The target is a SET domain-containing protein, or possibly one domain of it: MVLEHSDAIEVRRSPGKGRGVFARRRIEAGEVIERVPVLVVPVEDLNQGSAWTSLGNYCFVWNKSTVALALGYGSLYNHSFRPNARYDDRGQQIKVFTSLREIEPGEEITVNYNGDPDDQSAVGFAVVEAKAEAPTRPRKRIKP

The starting design is a 64-residue minibinder: SKIGFYIKFFNEILNGLKNGEMTDKKAEKYAKEIKKYSKEAKMLFRMMAKTQGVSEKEIAKFLN

The site takes in a target strand bearing Phe60 and Val61, the stretch from Val43 to Cys59, and loops carrying Lys64, Tyr113, Asn114 and Asp119 to Phe125. Every structure and every effect on binding described here is computed, not measured. Mutations are always in the binder, and each variant is compared with the current lead. At first that is the starting design, which the model cannot place on the target with confidence.

How does p.Lys2Thr, at a binder loop position with no reliable contacts, change predicted binding? It erodes it. The variant has no dependable pose either, so contacts cannot explain the loss.

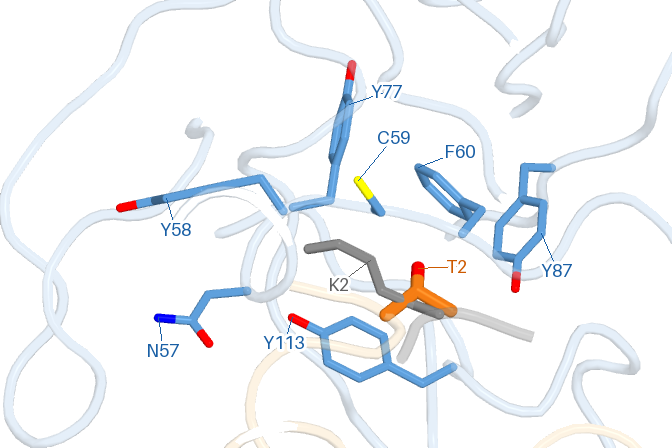
The p.Lys2Thr mutation near target Tyr58, Cys59 and Tyr113, with the old side chain gray, the new one orange and target residues blue. These views use one predicted model apiece and draw its polar contacts as dashes; a bond that most other predictions lack is treated as absent in the text.

Does p.Ile3Val, which shortens the next loop residue, also without known contacts, help or hurt? Neither, by prediction. Val3 does lie against target Gly56, Cys59 and Val61, with a backbone hydrogen bond to Cys59, but this brings no clear advantage and the mutation is not kept.

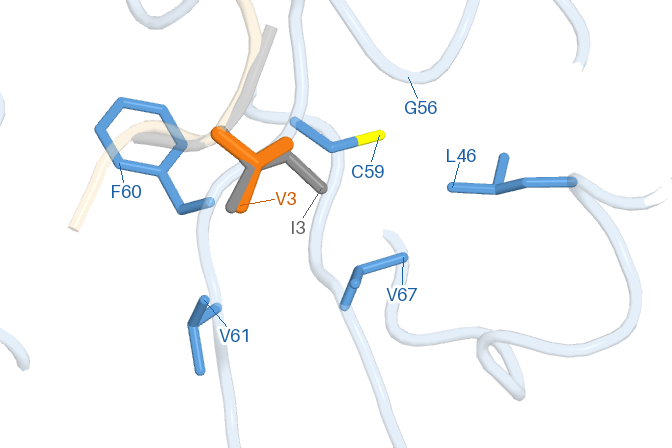
The p.Ile3Val mutation with target Gly56, Cys59 and Val61.

Does p.Lys2Phe, trading the unplaced lysine for an aromatic ring, gain or lose affinity? Neither; predicted affinity is about the same. The binder's position remains uncertain.

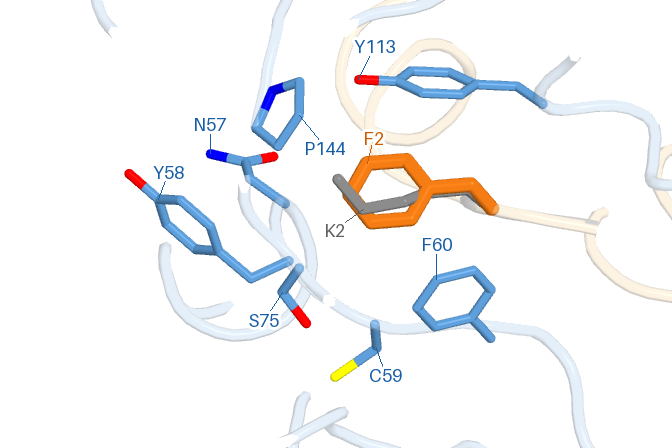
The p.Lys2Phe mutation with target Tyr58, Phe60 and Tyr113.

What's the verdict on p.Gly4Gln, at a glycine in the binder's first helix that has no established partner? Neutral, with modelled binding little changed. Glutamine generally suits a helix better than glycine, yet no convincing pose emerges.

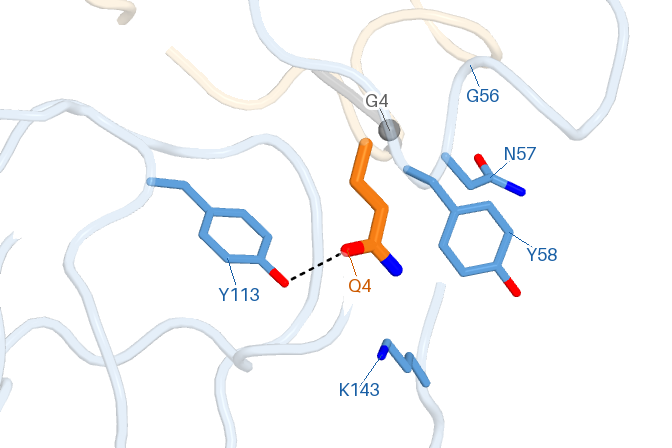
The p.Gly4Gln mutation with target Gly56, Asn57 and Tyr58.

Could you say whether p.Lys8Arg in the first helix and p.Tyr37Phe in a loop, both without defined contacts, are favourable together? They are predicted to be neutral. One keeps a positive charge and the other an aromatic ring, and the docking stays unresolved.

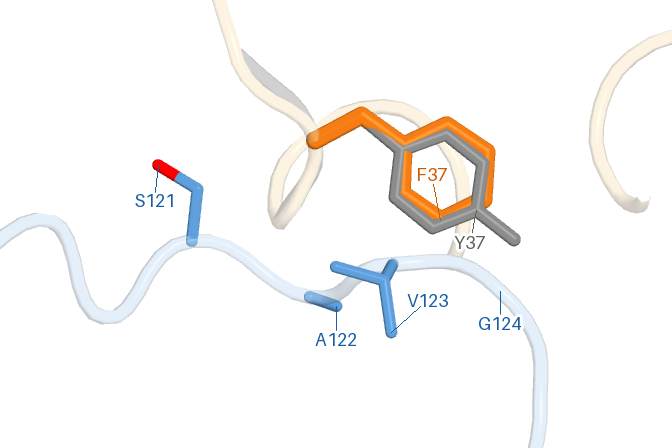
The p.Tyr37Phe mutation with target Ser121 to Gly124.

In the model, does pairing p.Lys2Phe with p.Met48Leu, at a third-helix methionine whose partners are likewise unknown, tighten or loosen the complex? Neither. As with Phe2 alone, there is no trustworthy interface to inspect.

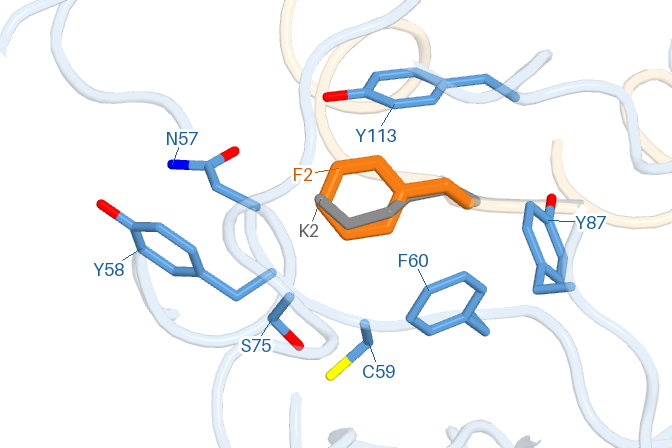
The p.Lys2Phe mutation with target Tyr58, Cys59 and Phe60.

How do p.Gly4Asn and p.Met48Val, again at residues with no assigned contacts, alter predicted binding? They leave it much as it is. Adding an amide to the first helix while shortening a nonpolar side chain in the third does not settle the binder.

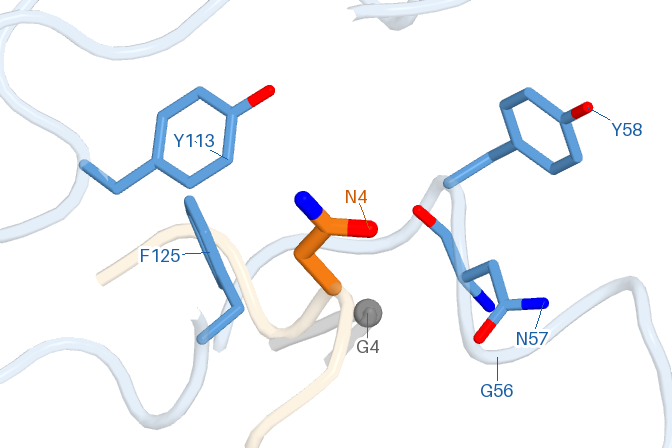
The p.Gly4Asn mutation with target Gly56, Asn57 and Tyr113.

Do p.Lys2Glu and p.Phe5Leu, which reverse a charge and remove a first-helix ring in the still unplaced binder, help or hurt? They hurt predicted binding. With the pose in doubt and two mutations made at once, neither can be singled out.

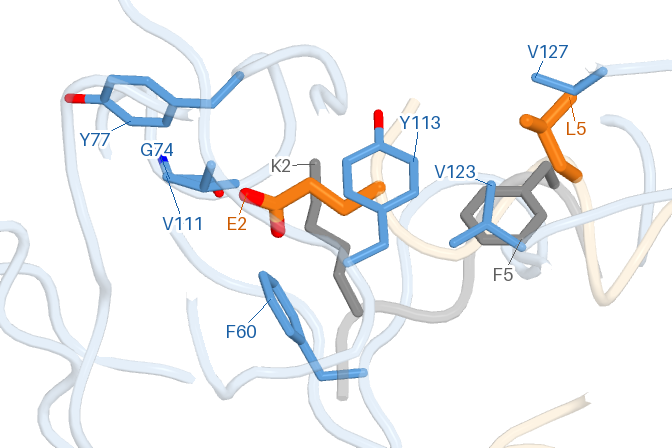
The p.Lys2Glu and p.Phe5Leu mutations with target Phe60, Tyr113 and Val123, the old binder laid onto the new pose.

Does p.Met47Gln, at a third-helix residue lacking reliable contacts, gain or lose affinity? Neither; computed affinity holds roughly level. The polar side chain is similar in length to methionine, and the binder still has no firm placement.

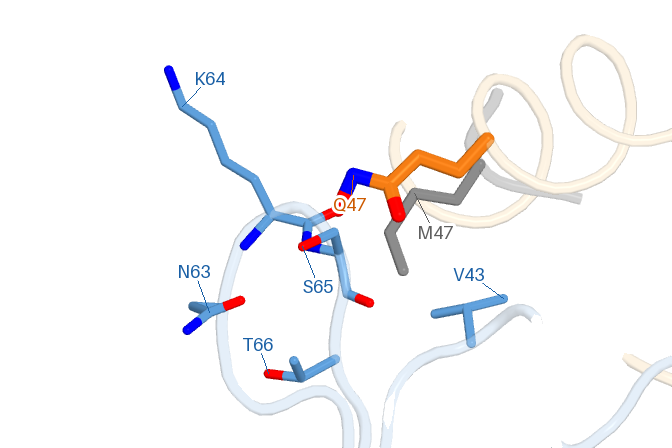
The p.Met47Gln mutation with target Val43, Lys64 and Thr66.

What's the verdict on p.Met47Asn, a shorter amide in place of that same methionine? Neutral, according to the model. Without a credible pose, these two variants say little about what position 47 prefers in a complex.

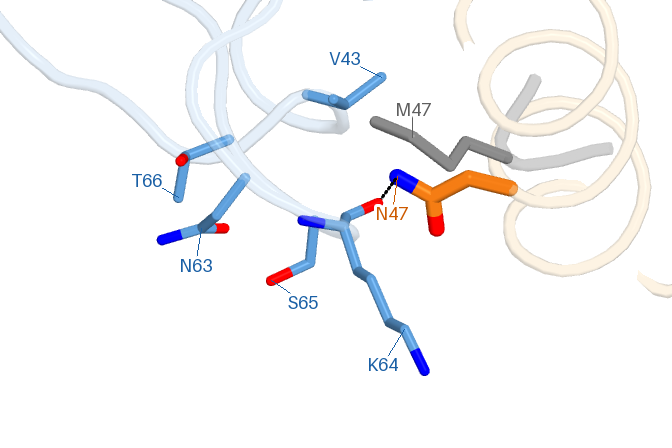
The p.Met47Asn mutation with target Asn63, Lys64 and Ser65.

Is combining p.Met48Val with p.Thr51Tyr, two third-helix positions without established contacts, favourable? No, it is predicted to be unfavourable. The pose stays uncertain. Val48 appeared earlier in a neutral pair, which casts some suspicion on the bulky Tyr51, but neither is tested alone.

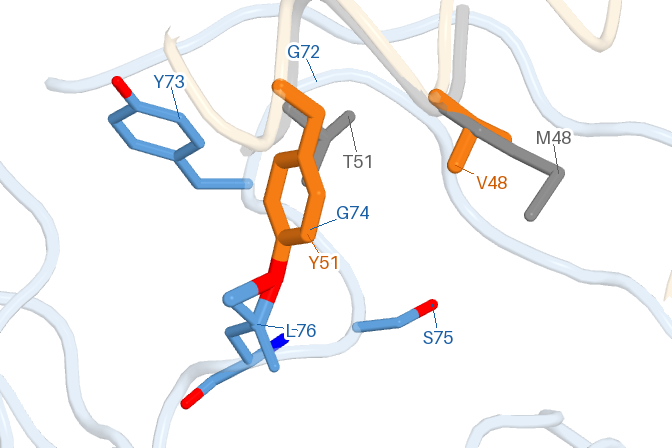
The p.Met48Val and p.Thr51Tyr mutations with target Gly72 to Leu76, the old binder laid onto the new pose.

In the model, does p.Ser1Val, at the binder's first residue, which has no dependable contacts, tighten or loosen the complex? It tightens it greatly, and this variant becomes the current lead. Val1 packs against target Val61 and Asn114 and forms a backbone hydrogen bond with Val61. Serine could offer the same backbone bond, so the advantage probably lies in valine's compact nonpolar side chain and its taste for extended conformations, which may hold the binder's tip along the target strand.

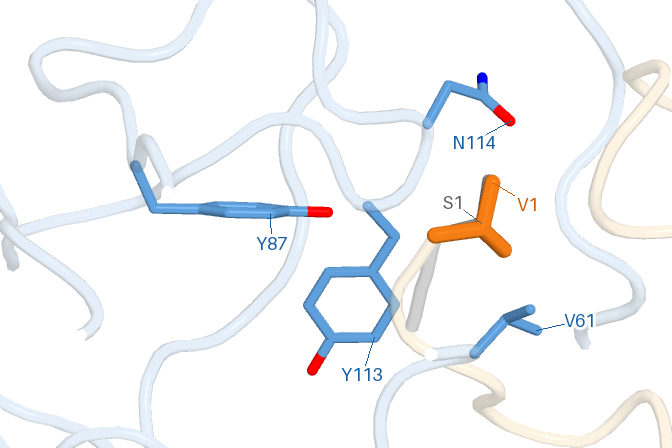
The p.Ser1Val mutation with target Val61, Tyr87 and Asn114.

How do p.Phe5Pro and p.Glu21Lys change predicted binding, given that binder Phe5 rests on target Phe125 and Glu21, in a loop, makes no lasting contact? They boost it greatly, and both enter the current lead. Pro5 packs against target Tyr113 and Val123, while Lys21 still has no steady partner. Binder Glu33 now lies on target Phe125, Lys2 meets Cys59, and Tyr37 hydrogen-bonds to the Gly124 backbone. Binder Thr51 and Gln52 lose their packing on target Asn47 and Trp52, respectively. Proline is often comfortable at the start of a helix, and removing the large ring may let the target loop sit closer. A charge effect from Lys21 cannot be excluded, since the mutations are never separated.

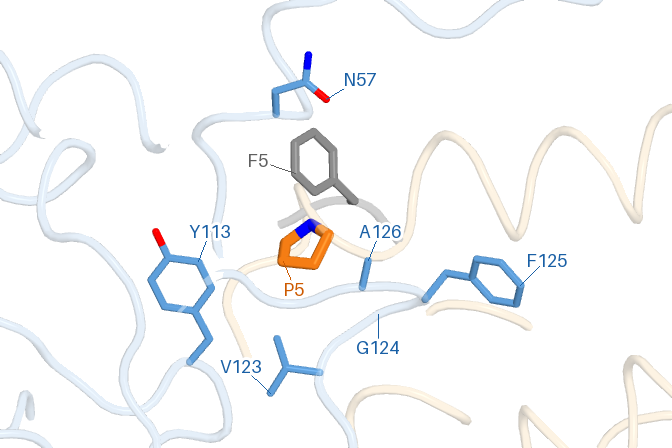
The p.Phe5Pro mutation with target Tyr113, Val123 and Phe125.

Do p.Ile3Thr and p.Asn11Thr help or hurt, when binder Ile3 lies on target Gly56, Cys59, Phe60 and Val61, bonding backbone to backbone with Cys59, and Asn11 both packs on and hydrogen-bonds to target Trp52? Neither, in the prediction, and the pair is set aside. Thr3 keeps that backbone bond and most of the packing, and adds hydrogen bonds to the Gly56 and Cys59 backbone. Thr11 only grazes target Ser50 and Trp52. Binder Lys2, Gly4 and Asn15 gain hydrogen bonds, while Lys2 and Glu33 lose packing. The gains and losses may simply cancel.

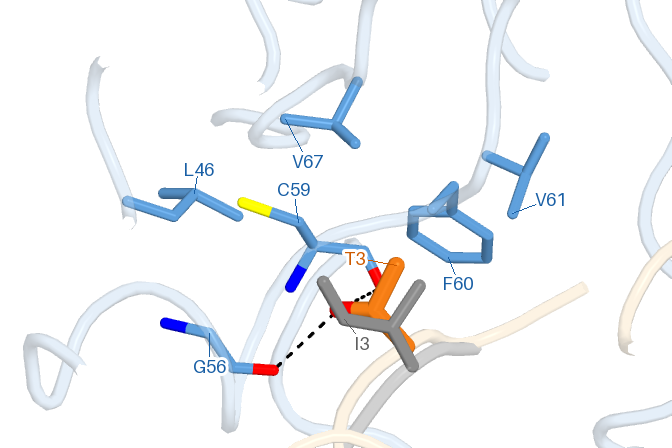
The p.Ile3Thr mutation with target Gly56, Cys59, Phe60 and Val61.

Does p.Gln52Met, at a third-helix glutamine that just brushes target Asn47, Gly49 and Trp52, gain or lose affinity? It gains predicted affinity and joins the current lead. Binder Met52 packs on target Trp52, as binder Ile7 now does, and binder Asn11 and Asn15 gain hydrogen bonds to the target's Ser50 backbone. A flexible, nonpolar methionine probably covers the indole ring better than an amide does, helping the neighbouring loop settle against the first helix.

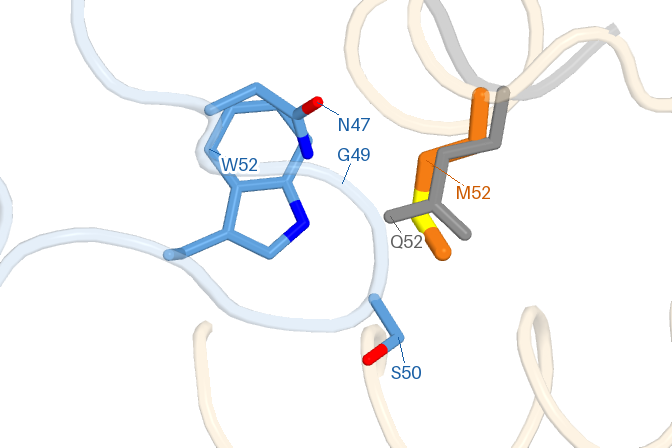
The p.Gln52Met mutation with target Asn47, Gly49, Ser50 and Trp52.

What's the verdict on p.Met43Leu, at a third-helix residue that leans on target Lys64? Neutral: computed binding is about the same, and Met43 stays. Leucine makes the same contact, suggesting that either nonpolar side chain can lie along the lysine's carbon stem.

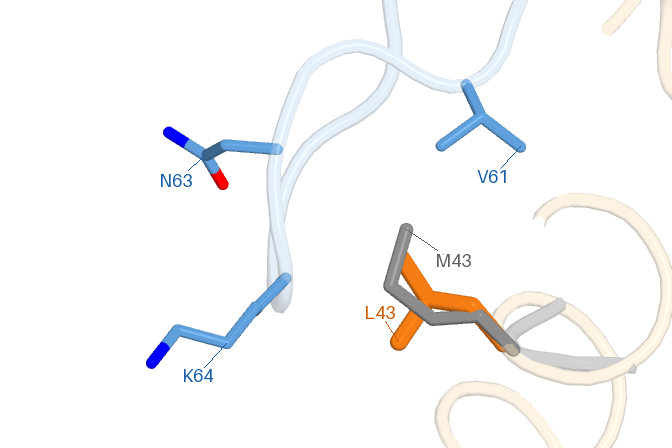
The p.Met43Leu mutation with target Val61, Asn63 and Lys64.

Could you say whether p.Val1Tyr is favourable, where the valine touches target Val61 and Asn114 and shares a backbone hydrogen bond with Val61? No, it is predicted to be strongly unfavourable, and Val1 stays. Tyr1 keeps those contacts, adds packing on target Tyr113 and bonds through its backbone to Tyr87, while binder Met43 reaches Val61. However, binder Asn11, Lys36 and Tyr37 lose hydrogen bonds to the backbone of target Ser50, Ala122 and Gly124, respectively. The large ring seems to shift the whole binder, so that local gains cost it both flanks of the interface.

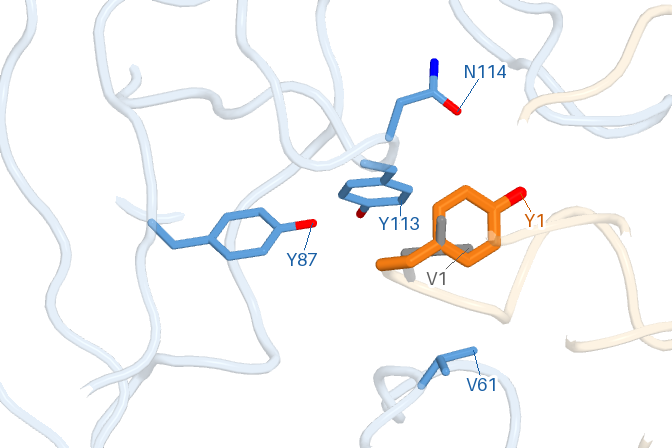
The p.Val1Tyr mutation with target Val61, Tyr87, Tyr113 and Asn114.

In the model, does p.Ser38Asn, at a loop serine in faint contact with target Asn114, Asp119 and Ser121, tighten or loosen the complex? Neither, and it is not adopted. Asn38 packs on Asn114 and hydrogen-bonds to its backbone and side chain and to Asp119. Such bonds may do little more than replace those the polar groups would make with water.

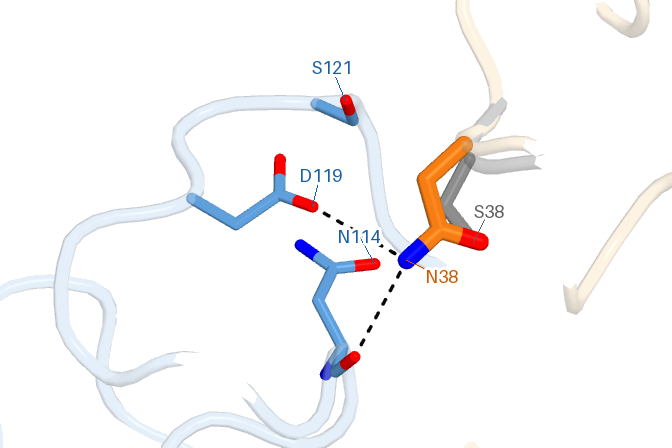
The p.Ser38Asn mutation with target Asn114, Asp119 and Ser121.

How does p.Thr51Val change predicted binding, given that this third-helix threonine sits against target Glu44, Asn47 and Trp52? It leaves it essentially as is, and Thr51 remains. The similarly shaped valine touches the same three residues, so the hydroxyl appears to matter little.

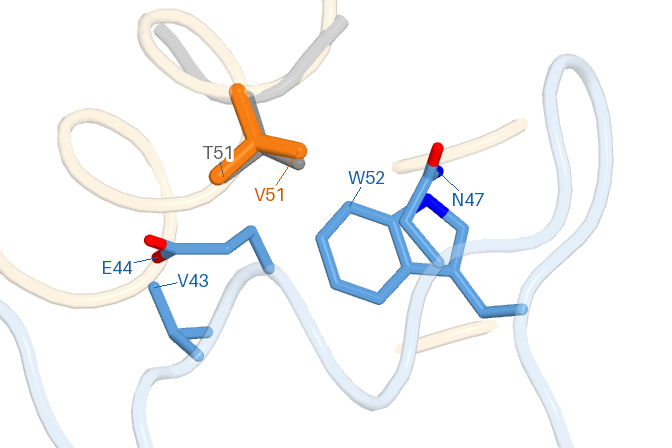
The p.Thr51Val mutation with target Val43, Glu44, Asn47 and Trp52.

The best design overall carries p.Ser1Val, p.Phe5Pro, p.Glu21Lys and p.Gln52Met. It has a confidently modelled interface and far better predicted binding than the start: VKIGPYIKFFNEILNGLKNGKMTDKKAEKYAKEIKKYSKEAKMLFRMMAKTMGVSEKEIAKFLN

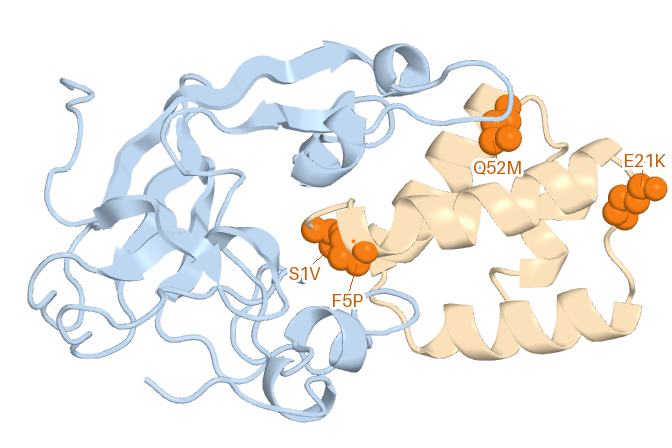
The final complex, with the target pale blue, the binder pale orange and side chains that differ from the start as orange spheres.

The predictions favour a binder whose first three residues lie extended along the target, making backbone hydrogen bonds from position 1 to target Val61, from 2 to Tyr113 and from 3 to Cys59. Position 1 does best with compact, nonpolar valine, far ahead of serine or tyrosine. Lysine is worth keeping at position 2, where it packs on target Tyr58 to Phe60, although its replacements were tested only in uncertain poses. Position 3 appears to accept several branched side chains.

On one flank, the model favours nonpolar cover for target Trp52, notably methionine at binder position 52, supported by Ile7, Met48 and a threonine or valine at 51. Binder Asn11 and Asn15 supply amides that bond to the target's Ser50 backbone. On the other flank, Pro5, favoured in combination with Lys21, sits on target Tyr113 and Val123. Binder Tyr6, Lys36 and Tyr37 bond to the backbone of target Ala122 or Gly124, while Phe9 and Glu33 cover Phe125. Between the flanks, methionine or leucine at position 43 serves equally against target Lys64.

Above all, the predictions argue against a bulky ring at position 1, which costs hydrogen bonds on both flanks. They also give no reason to add polar contacts for their own sake, as the extra bonds from position 38 bring no computed benefit.